Researcher: The target is Immunity protein 50: MNVKVADILDENRVVVQVERNEFIAEWDGDKPERNESYAVEMDIDDELIWKTNICFSSENDNVIIQKDKGIKIVAKLDYNSEDNLATLKVYDSIVLIDIEGIKQDISNEWVEINCDSIRVSNINL

The starting nanobody, numbered sequentially along its chain, is: EVQLVESGGGLVQPGGSLTLSCAASGFTIDNYLMAWYRQAPGKKRELVAGIIGKRTTFYMDSVKGRFTISRDNAKNSVYLQMNSLRAEDTAVYYCATLDYRKSGYRFRQGLMLWGQGTLVTVSS

In silico complex, binder last:
């Protein structure tokens, strides 16, 4: 996905902008420049537990928004028990996640995630 | 030693079809996330499609239903079948692999390997 680095907080953390929302992320890679845009891969560092910090959502649009405490993500989930793989479609990006306690296959359903830490990695050539 | 080589690009008319191929050498693709990206002139690179495991695939919305990613582990190759091509699909297409690690509940992206790209031009 493409993000804009709106601010640099310290050596490891940045404020990134996606659409009209900003959130704090851990930056992995070469030091970014403020107000520049990058193609990135996104990872969620939190342990995700079904019906604790990830659940079905009635919202039907992507969002990543900084809250007073943590980050809210709304995205489409696919979970396939045959491969034991869960993938989130977050805007034009795919995020691999592991979900503890998920017991059913899920195809293209909206979920809400509340997490503390997102990592973004620059995918430049 | 380790590389990805794309082929199958070319000039095609709108509504046409192409099949892109990506041959891997120096490693086996079995346990990697394999993906196609594209970059149009003056644009940033974007994910098109990816495949991991037996049947876990994903597509950007603009290509879903028109493009199909597949893999042949015996040939150590990944394919992108592109149907109903549009002018907006004109780009250099890159094969990529993501070496990912799972430690407990966390995924970590490892080294990202890219091919040199194959040009697809959709023009009447």
């Amino acid at each position: 996905m493409n993000v804009k680095v709106a601010d640099i907080l310290d050596e490891n953390r940045v404020v990134v902008q996606v659409e009209r929302n900003e959130f704090i992320a851990e930056w992995d890679g070469d030091k970014p420049e403020r107000n520049e845009s990058y193609a990135v891969e996104m990872d969620i560092d939190d342990e995700l537990i079904w019906k604790t910090n990830i659940c079905f959502s009635s919202e039907n649009d992507n969002v990543i928004i900084q809250k007073d405490k943590g980050i809210k993500i709304v995205a489409k989930l696919d979970y396939n028990s045959e491969d034991n793989l869960a993938t989130l479609k977050v805007y034009d990006s795919i995020v691999l996640i592991d979900i503890e306690g998920i017991k059913q296959d899920i195809s293209n359903e909206w979920v809400e995630i509340n997490c503390d830490s997102i990592r973004v990695s620059n995918i430049n050539l | 030693e380790v590389q990805l080589v794309e082929s199958g690009g070319g000039l095609v008319q709108p509504g046409g079809s192409l099949t892109l191929s990506c041959a891997a050498s120096g490693f086996t693709i079995d346990n990697y996330l394999m993906a196609w990206y594209r970059q149009a002139p003056g644009k940033k690179r974007e994910l098109v499609a990816g495949i991991i495991g037996k049947r876990t695939t994903f597509y950007m919305d603009s290509v879903k239903g028109r493009f199909t990613i597949s893999r042949d582990n015996a040939k150590n190759s990944v394919y992108l079948q592109m149907n109903s091509l549009r002018a907006e699909d004109t780009a250099v297409y890159y094969c990529a692999t993501l070496d990912y690690r799972k430690s407990g509940y966390r995924f970590r992206q490892g080294l990202m390997l890219w091919g040199q790209g194959t040009l697809v031009t959709v023009s009447s």

Modeller: Every structure and binding effect here is computed, not measured.

Researcher: Binder Ile52, in CDR2, rests against target Leu85. How would you characterise the effect of I52V?

Modeller: Favourable: predicted binding improves, and this becomes the current lead. Valine keeps the Leu85 contact, so a smaller hydrophobic group may fit more comfortably.

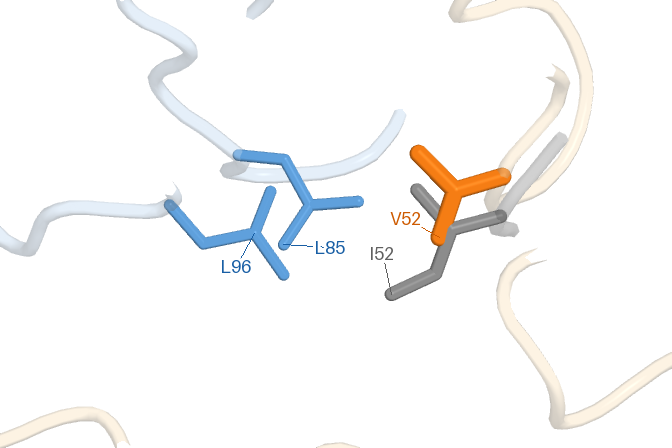
I52V beside target Leu85 and Leu96, with the old side chain gray, the new one orange and target residues blue. Dashes in these pictures mark polar contacts in a single prediction; the description keeps to bonds found in a majority of the models.

Researcher: In CDR3, Tyr105 lies against target Asp46 and Glu47. Which direction does binding move with Y105R?

Modeller: It stays about flat in the prediction, so the lead stands. Arginine touches only Glu47 and forms no salt bridge, despite its complementary charge.

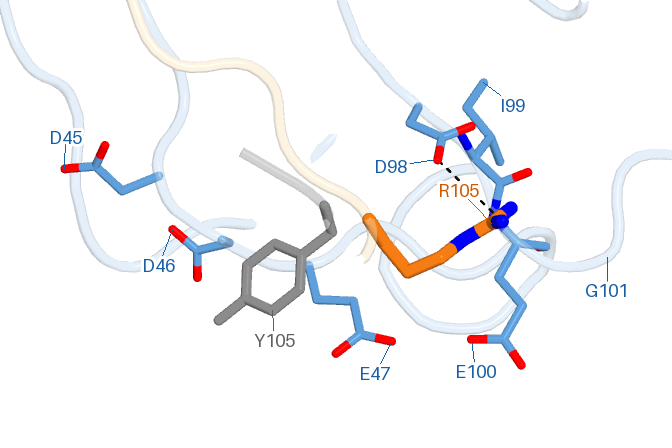
Y105R with target residues including Asp45, Asp46 and Glu47.

Researcher: Also in CDR3, Gly104 grazes target Asp98, Phe107 covers target Leu96, Ile97 and Asp98, and Gln109 hydrogen-bonds to the target backbone at Ile94 and Leu96. Does G104N/F107N/Q109I hold the target more firmly?

Modeller: No, less firmly, as modelled. Neither asparagine makes a lasting contact, and Ile109 meets target Asp28 instead. Lost packing and hydrogen bonds probably matter, though no single mutation can be blamed.

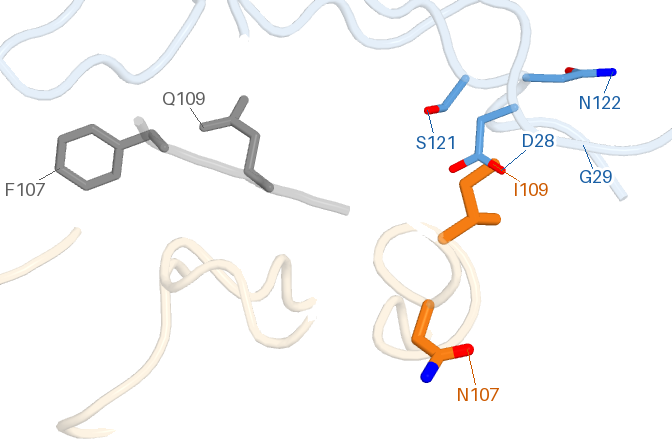
Q109I and F107N, with the old binder overlaid on the new pose, near target Asp28, Gly29, Ser121 and Asn122.

Researcher: Gly53 in CDR2 brushes target Asp83 and Leu85. Is G53H likely to make the binder stickier?

Modeller: No, it is predicted to be less sticky. Histidine finds no stable partner, the binder shifts, and its Lys54 loses a backbone hydrogen bond to target Asp83. The ring may not fit.

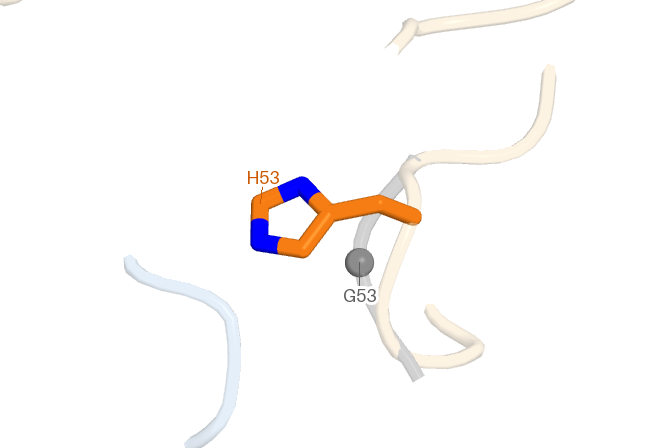
G53H, with the old binder overlaid on the new pose.

Researcher: Leu98 in CDR3 only just reaches target Glu41. Does L98R enhance binding?

Modeller: No, computed binding is essentially unaltered, and leucine stays. Arginine forms a salt bridge with Glu41, perhaps offset by binder Tyr59 losing its backbone hydrogen bond to target Lys89.

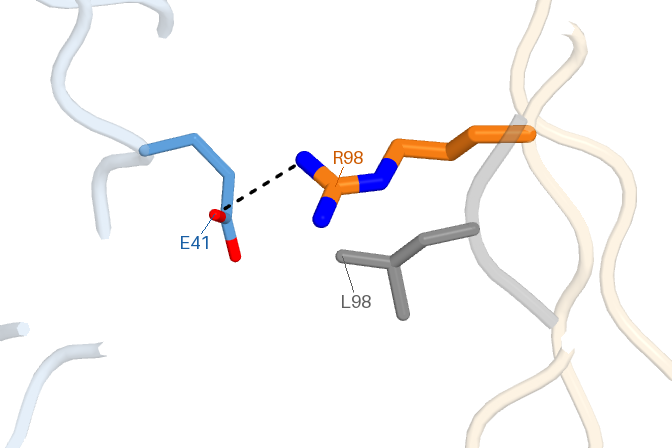
L98R with target Glu41.

Researcher: Returning to binder Gly53, beside target Asp83 and Leu85, is G53W affinity-enhancing, affinity-reducing or neutral?

Modeller: Affinity-reducing, by prediction. Tryptophan merely skims Asp83, the binder moves, and its Lys54 and Arg55 both lose their backbone bonds to that aspartate. Bulk probably pushes the loop away.

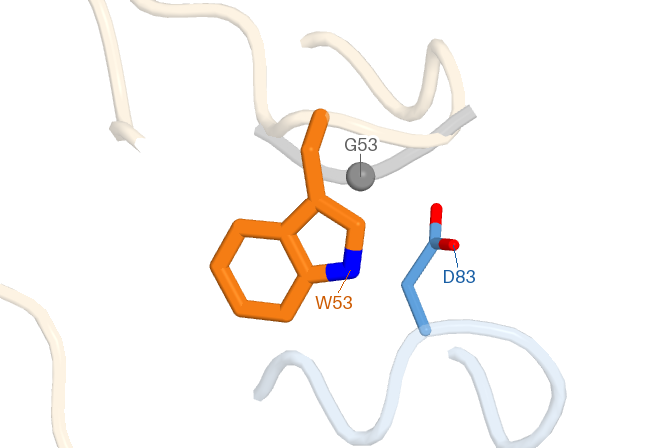
G53W near target Asp83, with the old binder overlaid on the new pose.

Researcher: In CDR2, Phe58 sits against target Ile94 and Tyr59 bonds through its backbone to target Lys89, while CDR3's Gln109 bonds to the target backbone. What is the effect of F58G/Y59D/Q109K?

Modeller: Very unfavourable: predicted binding suffers greatly. Gly58 and Asp59 hardly reach Lys89, Lys109 has no steady partner, and the pose changes. Removing aromatic packing and hydrogen bonds together is the likely cause.

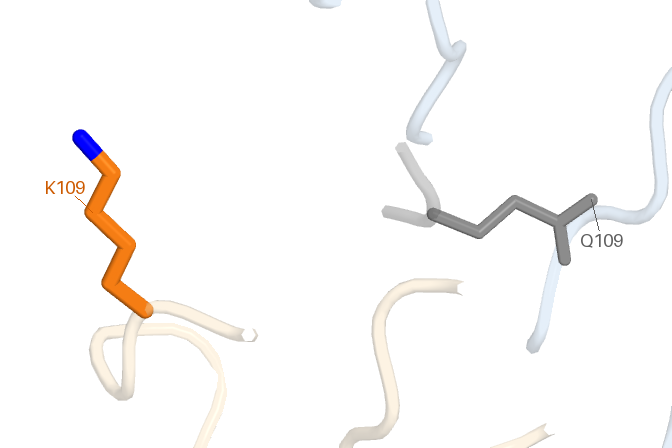
Q109K, with the old binder overlaid on the new pose.

Researcher: Asp30 in CDR1 and Thr57 in CDR2 have no regular target contact, whereas binder Phe107 covers target Leu96 through Asp98. Which way does binding move with D30S/T57I/F107I?

Modeller: Upward in the prediction, and all three join the current lead. Ile107 keeps the same partners, suggesting that an aromatic ring is unnecessary, while Ser30 and Ile57 stay off the target. The contacts don't explain the gain.

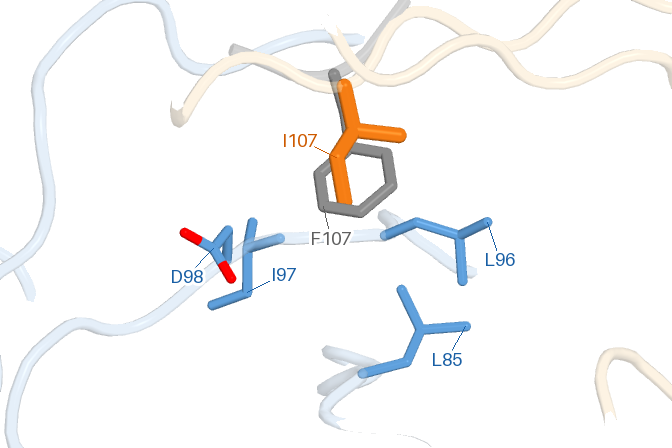
F107I with target Leu85, Leu96, Ile97 and Asp98.

Researcher: Binder Leu98 grazes target Glu41, and CDR3's Arg108 forms salt bridges with target Asp43 and Asp45, though near the target's like-charged Arg119. Does L98I/R108P bind more firmly than the current lead?

Modeller: No, the modelled hold is less firm. Neither new residue engages the target, and the binder shifts. The lost salt bridges may be responsible, and proline could also distort the loop.

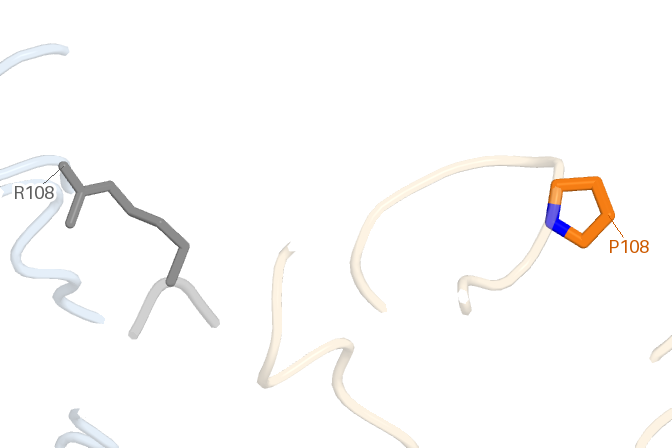
R108P, with the old binder overlaid on the new pose.

Researcher: Ile29 in CDR1 has no lasting target contact, and Gly110 in CDR3 brushes target Glu41. Is I29V/G110E likely to be stickier?

Modeller: Yes, it is expected to be stickier, and it becomes the current lead. Neither new residue touches the target consistently, so the contacts offer no explanation.

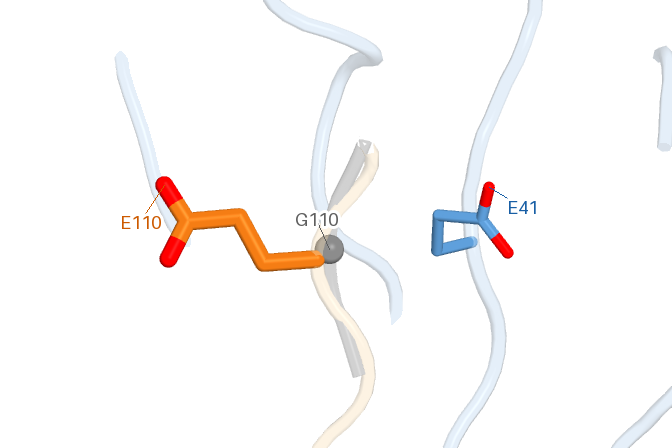
G110E with target Glu41.

Researcher: Leu33 in CDR1 meets target Leu96, binder Gly53 skims target Asp83, and binder Tyr105 lies on target Asp46 and Glu47. Does L33F/G53I/Y105V enhance binding?

Modeller: No, it sharply reduces predicted binding. This mutant cannot be placed reliably on the target, so its contacts are unknown. Earlier mutants make position 53 a suspect.

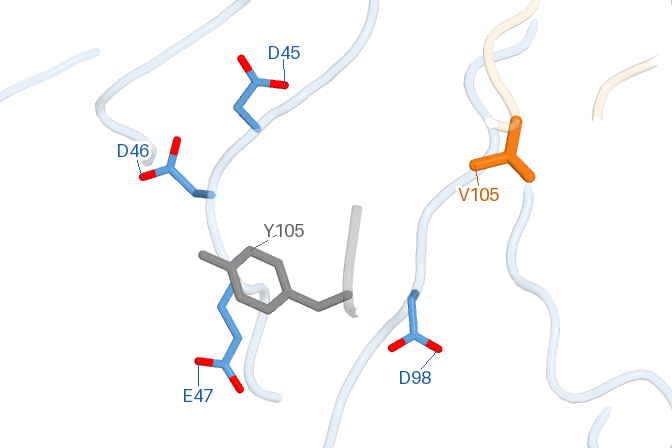
Y105V, with the mutant overlaid on the earlier pose, near target Asp45, Asp46, Glu47 and Asp98.

Researcher: Binder Val52 touches target Leu85. Nearby Arg55 lies against target Asn80 and Glu82, forming a salt bridge with the latter. How would you classify V52A/R55I?

Modeller: Neutral for predicted affinity, so it is not kept. Ala52 scarcely reaches Leu85, and Ile55 loses the salt bridge but retains the packing and the backbone bond to target Asp83. Binder Tyr100 now touches Leu85 and binder Gln109 bonds to target Glu41, which may compensate.

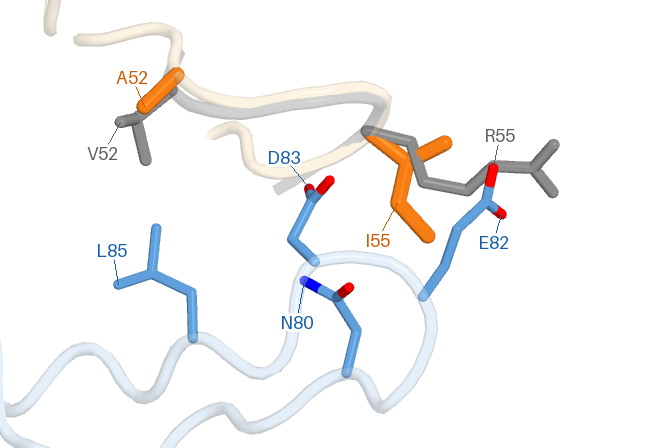
R55I and V52A with target Asn80, Glu82, Asp83 and Leu85.

Researcher: In CDR3, Tyr100 presses on target Leu96 and Gly104 grazes target Asp98. How would you characterise Y100P/G104I?

Modeller: Strongly unfavourable: computed binding falls steeply. Neither replacement holds a contact, the pose changes, and binder Leu33 also leaves Leu96. Losing tyrosine's packing while restricting the loop's backbone is a plausible cause.

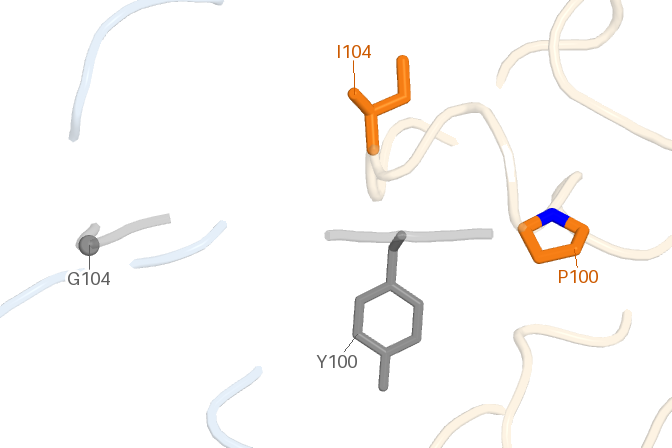
Y100P and G104I, with the old binder overlaid on the new pose.

Researcher: Binder Gly53 lightly touches target Asp83. Where does binding go with G53I alone?

Modeller: Far downward, as modelled. Isoleucine finds no partner and the binder shifts, losing its Lys54 backbone bond to Asp83 and its Lys54 and Arg55 packing against target Glu82. The loop seems to need glycine's small size or backbone freedom.

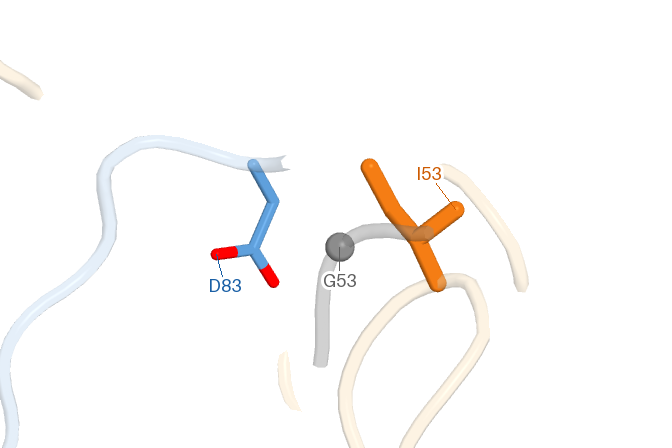
G53I with target Asp83.

Researcher: Asn31 in CDR1 and Glu110 in CDR3 lack steady target partners, and binder Gly104 brushes target Asp98. Does N31D/G104R/E110S hold the target more firmly?

Modeller: No, about as firmly in the prediction, so the lead stays. Arg104 still only grazes Asp98. Binder Arg106 trades a hydrogen bond to target Asp45's backbone for a salt bridge with that residue, possibly an even exchange.

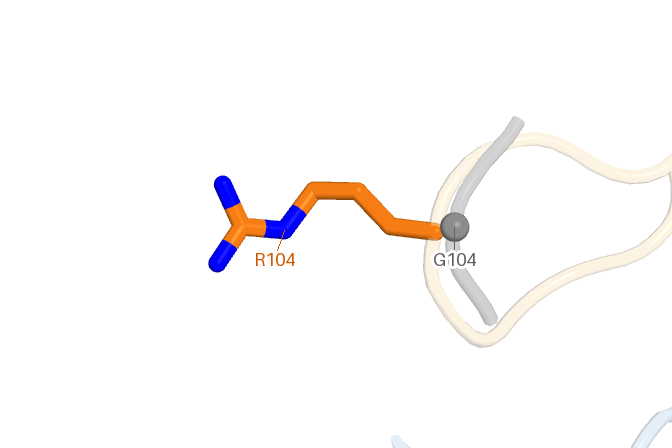
A close-up of G104R.

Researcher: Binder Arg55 pairs with target Glu82, and binder Tyr105 rests on target Asp46 and Glu47. Is R55K/Y105K likely to be stickier?

Modeller: No, predicted binding is about unchanged, and neither mutation is kept. Lys55 reproduces arginine's contacts, and Lys105 touches only Glu47. Binder Lys102 loses its salt bridge to target Asp98 but bonds to target Asn84's backbone, so gains and losses may cancel.

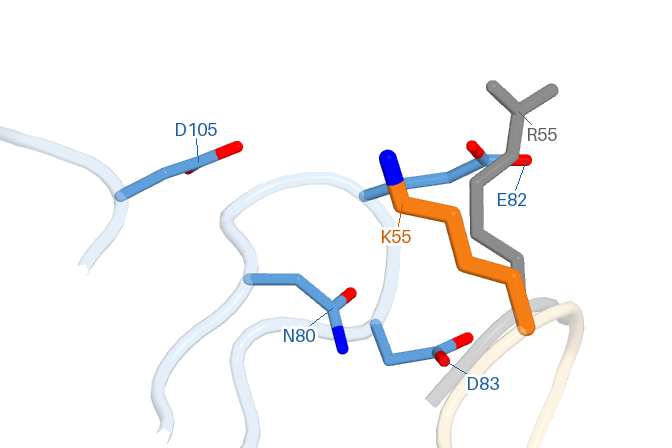
R55K with target Asn80, Glu82, Asp83 and Asp105.

Researcher: Which design is best overall?

Modeller: The one carrying I29V, D30S, I52V, T57I, F107I and G110E. Its predicted binding is far better than the starting design's, with moderate confidence in the modelled interface. Its sequence is: EVQLVESGGGLVQPGGSLTLSCAASGFTVSNYLMAWYRQAPGKKRELVAGIVGKRTIFYMDSVKGRFTISRDNAKNSVYLQMNSLRAEDTAVYYCATLDYRKSGYRIRQELMLWGQGTLVTVSS

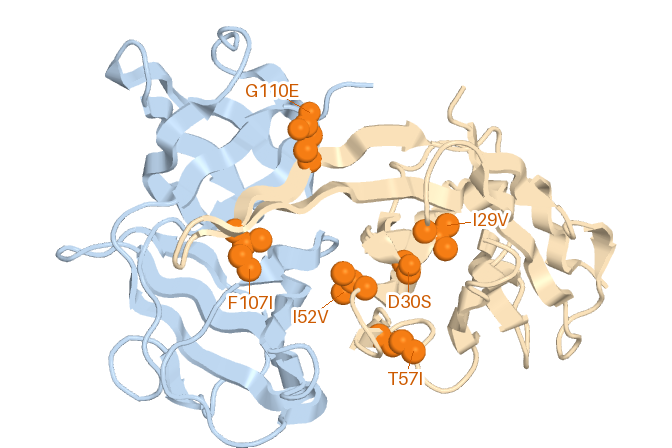
The final complex, with the target pale blue, the binder pale orange and the mutated side chains as orange spheres.

Researcher: What does this target want from a binder?

Modeller: The predictions favour hydrophobic cover over the target's strands: binder Val52 on target Leu85, binder Leu47, Phe58 and Met60 on target Ile94, and binder Leu33, Tyr100 and Ile107 on target Leu96. Position 107 accepts an aromatic or aliphatic side chain.

Around that patch, they favour backbone hydrogen bonds from binder residues 54 to 56 to target Asp83, with glycine at 53. Binder Gln109 and Arg108 also seem worth keeping, though each is replaced only alongside other mutations. Binder positions 55 and 105 are more tolerant, and adding positive charge near the target's acidic residues brings no predicted gain.

They disfavour bulk at binder position 53, and combinations that put proline into CDR3 or strip away hydrophobic packing and backbone hydrogen bonds.